How does a small protein grip a surface where oily side chains lie among lysines and other polar groups? It has to cover the hydrophobic patches without stranding the charges beside them. That is the problem posed by this site, formed mainly of helices and strands, on an antibiotic biosynthesis monooxygenase from Bacteroidota.

The target sequence: MLIRIAEVEIAADYLNAYKKILQEEAEATVRLEPGVITIFPMYQKENLNHIRILEIYANQEAYAAHLKTPHFLKYKTSTQKMVKSLKLVDMQALDADLMNKIFLKLKL

The starting design, an 89-residue minibinder: NKFKEENYPILRILRRTIEKYSSKFSDEDAAELERLLDRAFRIVENADDGSEESERRFNAALYPLSKALFRVFHKLGYSDDQIIEILSR

Predicted starting complex, target first:
Amino acid sequence: MLIRIAEVEIAADYLNAYKKILQEEAEATVRLEPGVITIFPMYQKENLNHIRILEIYANQEAYAAHLKTPHFLKYKTSTQKMVKSLKLVDMQALDADLMNKIFLKLKL
Amino acid sequence: NKFKEENYPILRILRRTIEKYSSKFSDEDAAELERLLDRAFRIVENADDGSEESERRFNAALYPLSKALFRVFHKLGYSDDQIIEILSR
């Protein structure tokens, strides 16, 4: 299981456009790629141009496949000028079994 | 045409990226990337606006182009993360 947090800073003039494109990308990823467990975009409430994206891939092969999809390529190229900074932070789960219990609560 | 307005810039960025690195490609790889890129451009040029069929055809052309792009850049020694950064410039 590969876990990453993308830390993205967006130019203020592009915030609404970027969020729309990111929503479409995340929806396409979850729908089309069973190997992508989650793409979960978030933004700071007190600093709206600061985006955090939780990314969870089943394995390296799922990550490599994700990068080659048309919808990811479209996202990267269309948002190129909107992104002021990008940092990809590799993460490790403290307790991966808890993640399953947490996600089951969304079925209520 | 909304389809063209959304997708031409994508292909222009890909073309610019491929051209920037083209001196490092083998002749065979350069020819394959150019052929796949030209095919994608022709689909956008001939697309009906708002057509689900046009979107499907474009994705079908874009996928082989993306695979070839990653394969060629991997041969040059770039990692997946480095290729993402190159596309983000």

Every structure and every verdict on binding here comes from prediction, and none from measurement. Each variant edits the binder and is compared with the running best, initially the starting design.

Problem: What happens when N59W/L62V enlarges one side chain on helix 3 and shrinks another?

Solution: The pair is predicted to be harmless but no help, and the start remains the running best. W59 trades a hydrogen bond to target K74 for contact with target L32. V62 still touches target P70 but no longer reaches that lysine. The new packing may offset the losses.

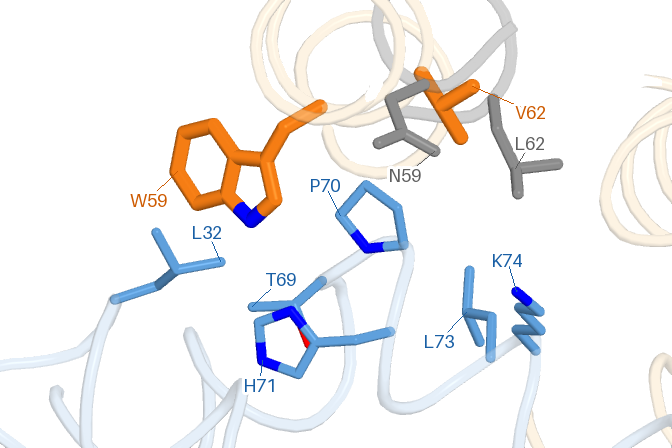
N59W/L62V is shown near target L32, P70 and K74, with old side chains gray, new ones orange and target residues blue. Throughout, dashed lines are the polar contacts of just the one model drawn; the text follows the consensus of the predictions, so the two can differ.

Problem: Does R89H, in the loop that ends the binder, make a difference?

Solution: It is level by the score and is not kept. Arginine and histidine both merely graze target Q80, so there seems to be little interaction to lose.

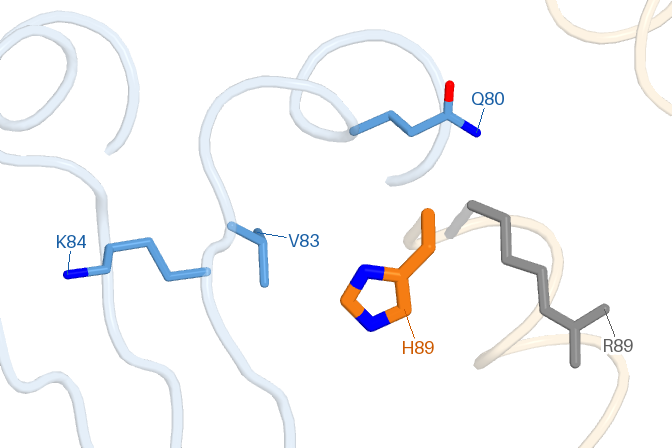
R89H is shown beside target Q80, V83 and K84.

Problem: How does the binder fare with N59Y/S88H, which puts rings on helices 3 and 4?

Solution: This variant is inferior by the score. Y59 rests against target P70 and H71 but gives up the hydrogen bond to target K74. H88 replaces serine's hydrogen bond to target K76 with packing on target K76 and V83 and a backbone hydrogen bond to target Q80. The added contacts apparently fail to repay the lost ones, though either edit could be responsible.

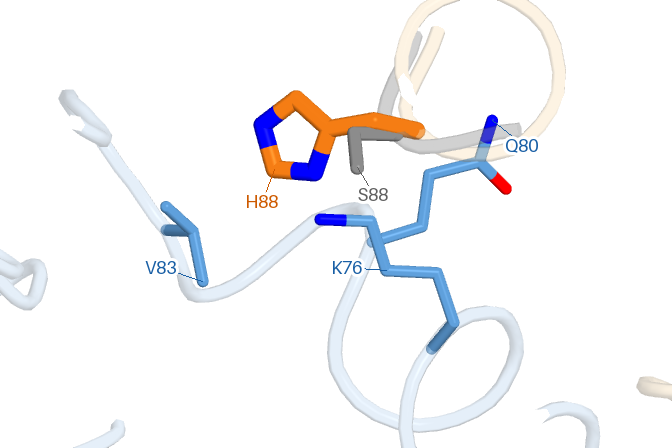
S88H is shown with target K76, Q80 and V83.

Problem: What follows from S66Y/S88H, replacing serines on helices 3 and 4?

Solution: The pair is predicted to weaken binding greatly, and the binder can no longer be placed reliably on the target. Before the edits, S66 hydrogen-bonds to the backbone of target K68, and S88 to target K76. A serine that reaches the opposing backbone probably leaves little room for a ring, but this pair does not isolate that effect.

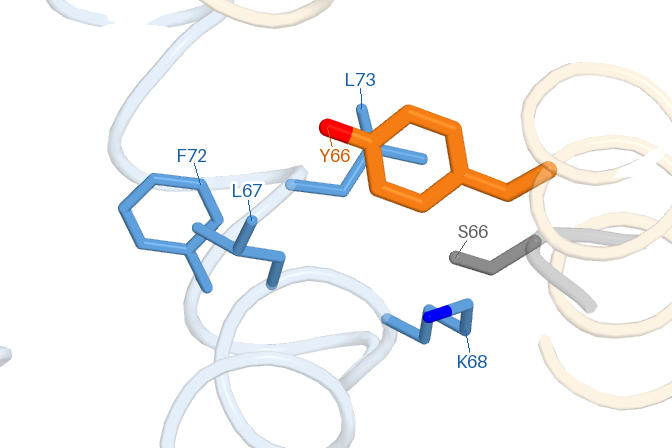
S66Y is shown with target L67, K68, F72 and L73.

Problem: Can other polar side chains serve on helix 4, as in D81T/S88N?

Solution: The exchange is predicted to be harmful. D81 forms a salt bridge with target R4 and a hydrogen bond with target Y63, whereas T81 finds no lasting partner. N88 only brushes target K76, to which serine hydrogen-bonds. Polarity alone seems insufficient without suitable charge and geometry.

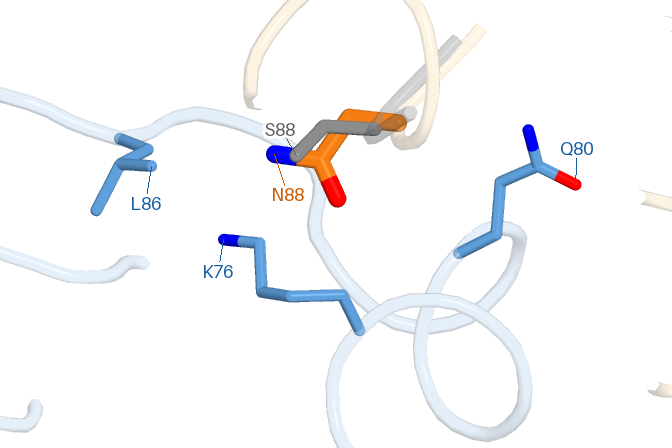
S88N is shown near target K76, Q80 and L86.

Problem: What does N59D/Y63E do by adding two acids to helix 3?

Solution: It is predicted to strengthen binding and becomes the running best. D59 turns the hydrogen bond with target K74 into a salt bridge. E63 retains contact with target P70 while giving up the tyrosine's packing on target K68 and T69. Elsewhere, binder K67 meets target K68, and binder D81 meets target L88. Negative charge plausibly suits this lysine-rich stretch, although the two edits cannot be credited separately.

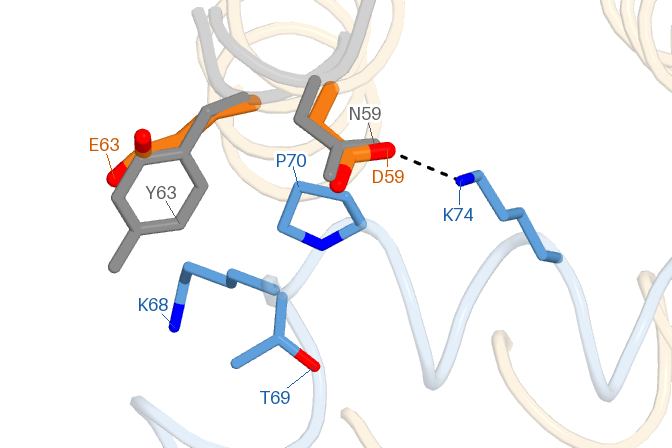
N59D/Y63E is shown with target K68, T69, P70 and K74.

Problem: Where does I13Q/E55W/D59P, spanning helices 1 and 3, leave the design?

Solution: It is inferior by the score. Both edited acids lose their salt bridges to target K74, and Q13 scarcely reaches target T77, against which isoleucine packs. Binder E6 picks up a bridge to target K74, apparently too little compensation. Proline, lacking a backbone hydrogen-bond donor, may also unsettle helix 3.

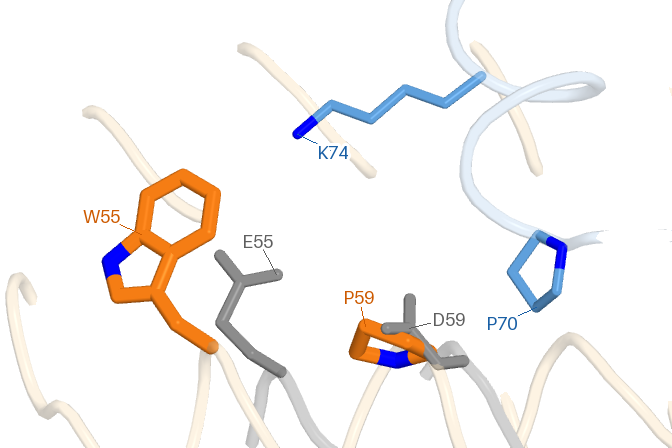
E55W/D59P is shown beside target P70 and K74.

Problem: How much does hydrophobic shape matter in I13V/L87I, on helices 1 and 4?

Solution: Predicted binding is about unchanged, so the running best stands. V13 keeps contact with target T77 and adds target Q80. I87 leans on target L73, while the backbone hydrogen bond from L87 to target Q80 disappears. These similar side chains seem to exchange contacts of comparable worth.

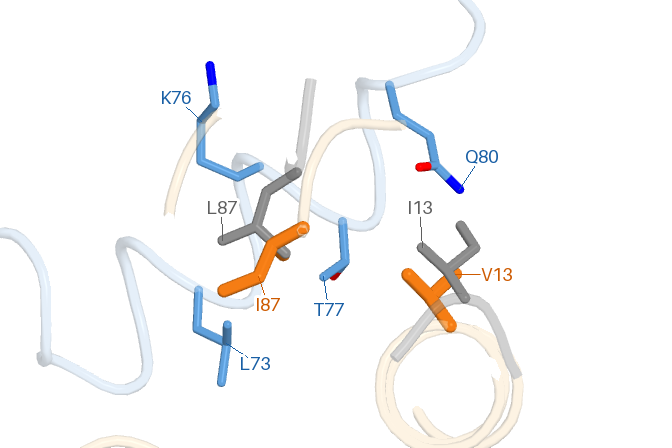
I13V/L87I is shown with target L73, K76, T77 and Q80.

Problem: What should we expect of D59L/L87H, on helices 3 and 4?

Solution: The variant is predicted to be very harmful. L59 stays against target P70 but cannot form a salt bridge with target K74. H87 loses the backbone hydrogen bond to target Q80 and hardly meets the surface. Binder L62, S66 and K67 also lose packing against target lysines, suggesting that helix 3 loosens more widely.

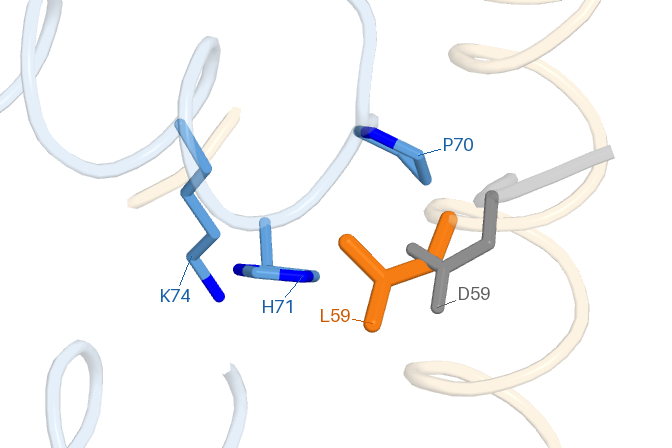
D59L is shown near target P70, H71 and K74.

Problem: What does L87H, on helix 4, do alone?

Solution: It is predicted to weaken binding, though less than the preceding pair. The backbone hydrogen bond to target Q80 again disappears, leaving only glancing contact there and at target K76. A hydrophobic side chain may help hold this backbone in position. The comparison also suggests that D59L carries a cost of its own.

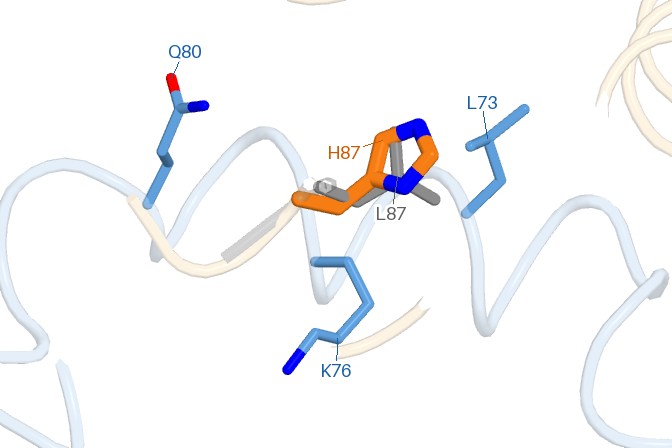
L87H is shown with target L73, K76 and Q80.

Problem: How does helix 3 respond to the single edit S66F?

Solution: The result is far inferior by the score, and no dependable bound arrangement emerges. Serine nestles against target K68 and hydrogen-bonds to its backbone. Phenylalanine has no hydroxyl for that bond and probably cannot fit the space. This edit alone is enough to disrupt the modelled complex.

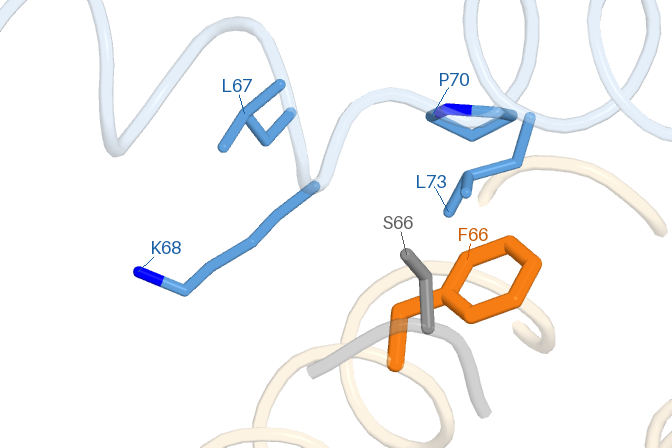
S66F is shown among target L67, K68, P70 and L73.

Problem: What happens when D81N removes a charge from helix 4 while nearly preserving shape?

Solution: The edit is predicted to weaken binding sharply. N81 keeps the hydrogen bond to target Y63 but loses the salt bridge to target R4 and the packing on target L88. Some contacts on binder helices 1 and 3 fall away too. Because the two side chains are so alike in size, the missing charge is the likeliest cause.

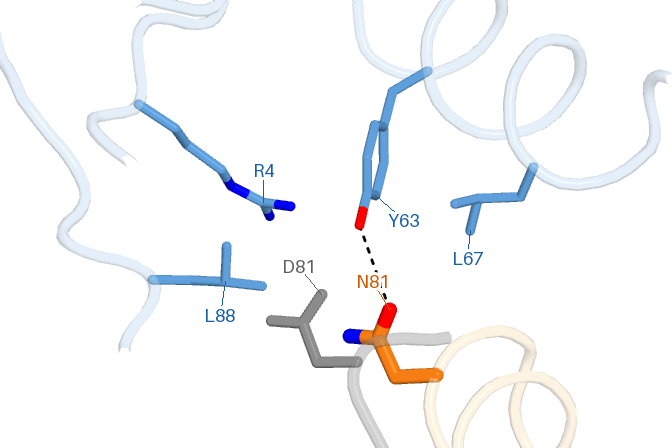
D81N is shown with target R4, Y63, L67 and L88.

Problem: What comes of placing aliphatic side chains on helices 3 and 4 with D59L/F70I/D81L?

Solution: The combination is predicted to be harmful. The leucines forfeit salt bridges to target K74 and R4, and I70 keeps target K68 but loses target L67. Binder S66 and L87 gain packing on target L73. Lost charge pairing probably contributes, though the contacts do not clearly explain why this variant suffers less than D81N.

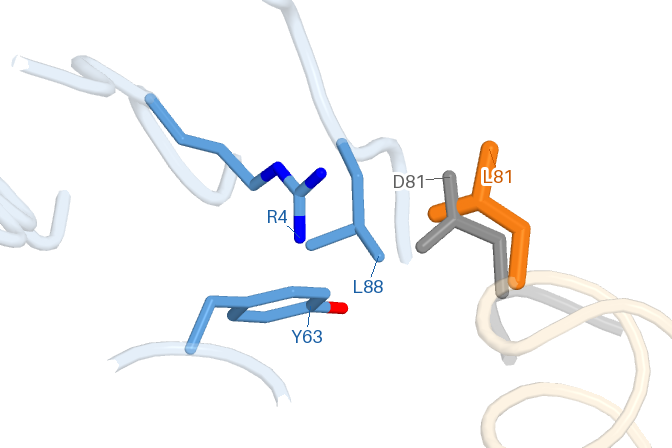
D81L is shown beside target R4, Y63 and L88.

Problem: What is the effect of S88A, which removes a hydroxyl from helix 4?

Solution: It is inferior by the score. Alanine touches target K76 but cannot make serine's hydrogen bond to it. Binder L14 also loses target T77, and binder D81 loses target L88. With so small a change in size, the hydroxyl appears to be what matters.

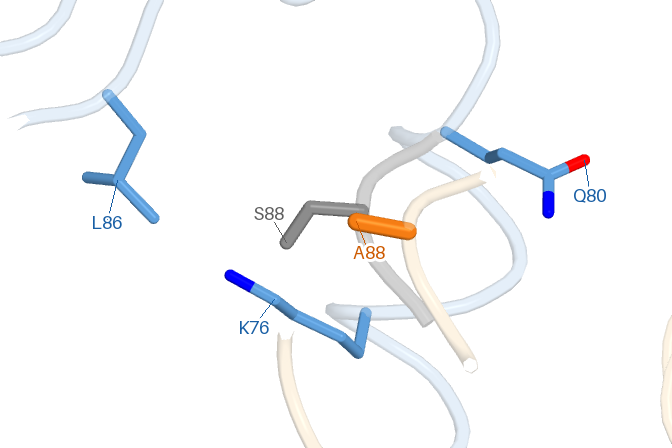
S88A is shown near target K76, Q80 and L86.

Problem: How does Y8K/I84V/R89Q fare, with edits in helix 1, helix 4 and the terminal loop?

Solution: It is superior by the score, and all three edits join the running best. Position 8 has no stable target contact before or after, and Q89 skims target Q80 just as arginine does. V84 stays on target L67 and F72 but lets go of target K76. These contacts do not explain the gain or show which edit supplies it.

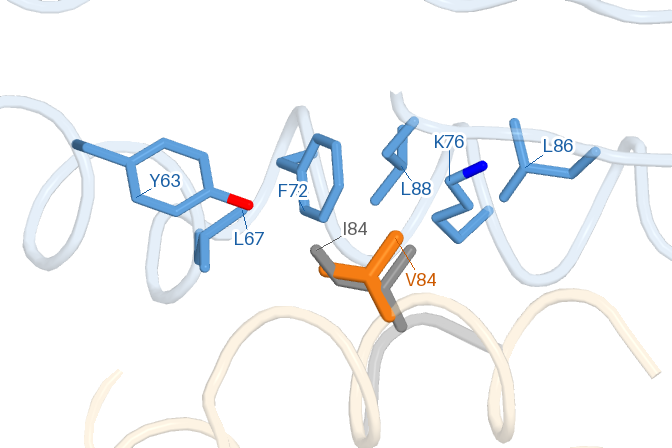
I84V is shown with target L67, F72, K76 and L88.

Problem: What if L14K/L62F replaces leucines on helices 1 and 3?

Solution: The pair is predicted to be very harmful. K14 loses leucine's packing on target L73 and barely reaches target T77. F62 keeps target P70 but moves from target K74 to L73. Binder L87 and S88 lose their hydrogen bonds, although binder E85 gains a salt bridge to target K76. A charge in a hydrophobic patch, extra bulk nearby, or both may disturb the fit.

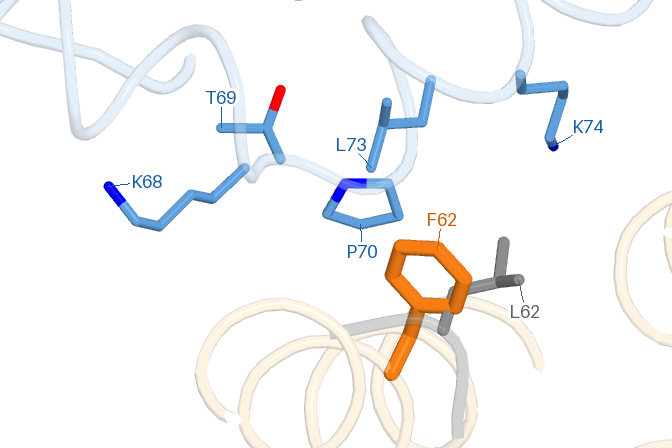
L62F is shown beside target P70, L73 and K74.

Problem: What results from I13D/F58N/S66W, on helices 1 and 3?

Solution: This variant is far inferior by the score. D13 and N58 abandon the packing that their predecessors make on target T77 and K74. W66 lies against target P70 and L73 instead of bonding to the backbone of target K68. The binder shifts, forming new salt bridges but losing the one from its E55 to target K74. Tryptophan's bulk may drive the move, consistent with the poor showing of other rings there.

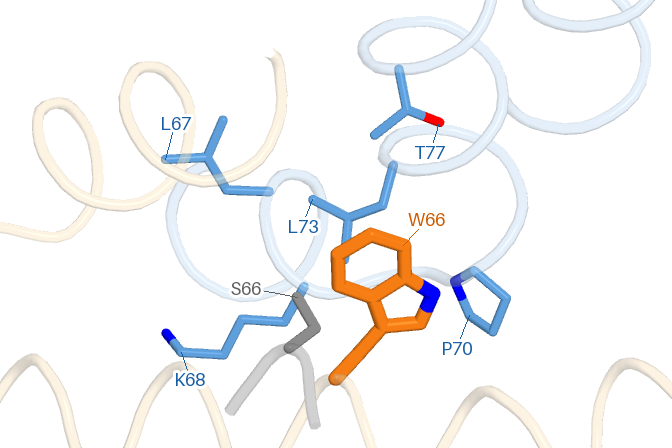
S66W is shown with target L67, K68, P70 and L73.

Problem: What does Q89I do by making the binder's terminal residue hydrophobic?

Solution: It is predicted to be helpful and becomes the running best. Where glutamine only skims target Q80, isoleucine settles against target V83 and S85. Binder T17 gains a hydrogen bond to target Q80 and binder S88 adds packing on target K76, while binder I10 loses target T77. The branched side chain plausibly secures an otherwise loosely engaged end.

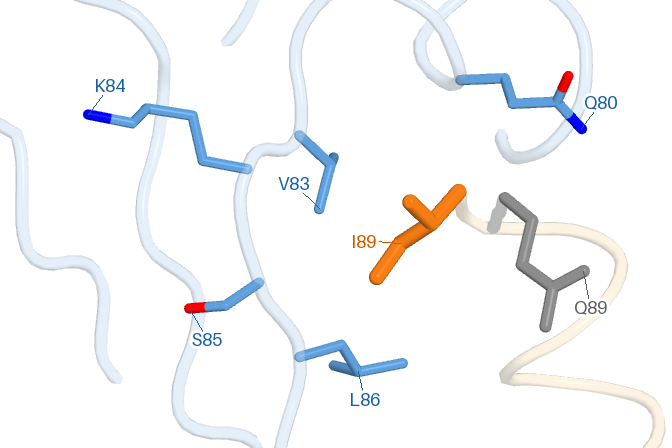
Q89I is shown with target Q80, V83 and S85.

That variant is the best overall. It carries Y8K/N59D/Y63E/I84V/R89I relative to the start, is far superior to it by the score, and has a confidently predicted interface.

Its sequence: NKFKEENKPILRILRRTIEKYSSKFSDEDAAELERLLDRAFRIVENADDGSEESERRFDAALEPLSKALFRVFHKLGYSDDQIVEILSI

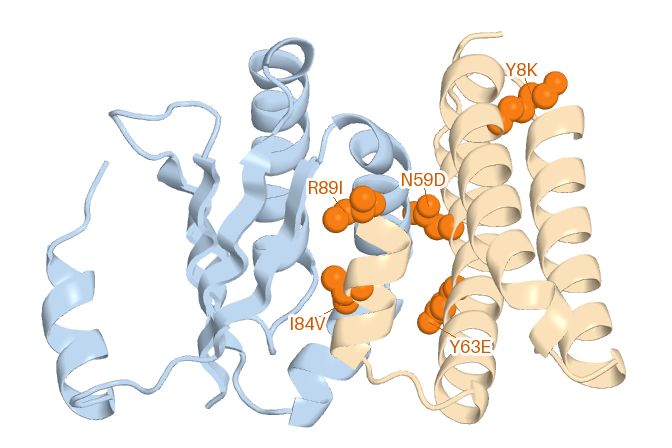
The whole final complex is shown with the target pale blue, the binder pale orange and side chains that differ from the start as orange spheres.

What, then, does this target want from a binder? The predictions favor acids facing its basic residues: binder D81 against target R4, and binder E55 and D59 around target K74. The evidence is cleanest at position 81, where even asparagine is very costly. D59 arrives together with E63, so that gain belongs to the pair.

They also favor small hydroxyl-bearing side chains at two positions. Binder S66 bonds to the backbone of target K68, and binder S88 to target K76. Every variant with an aromatic residue at 66 fares far worse, and every variant that replaces S88 loses ground.

Around these polar anchors, the predictions favor hydrophobic packing. Binder I10, I13, L14, F58 and L62 cover the target helix from P70 to Q80, binder F70 and V84 meet target L67, and binder I89 extends the interface to target V83 and S85. Conservative changes such as I13V/L87I are tolerated. The changes to avoid are neutralizing D81, crowding position 66, removing the hydroxyl at 88 and putting histidine at 87. Polar or charged replacements at 13, 14 and 58 also look unfavorable, though they appear only alongside other edits.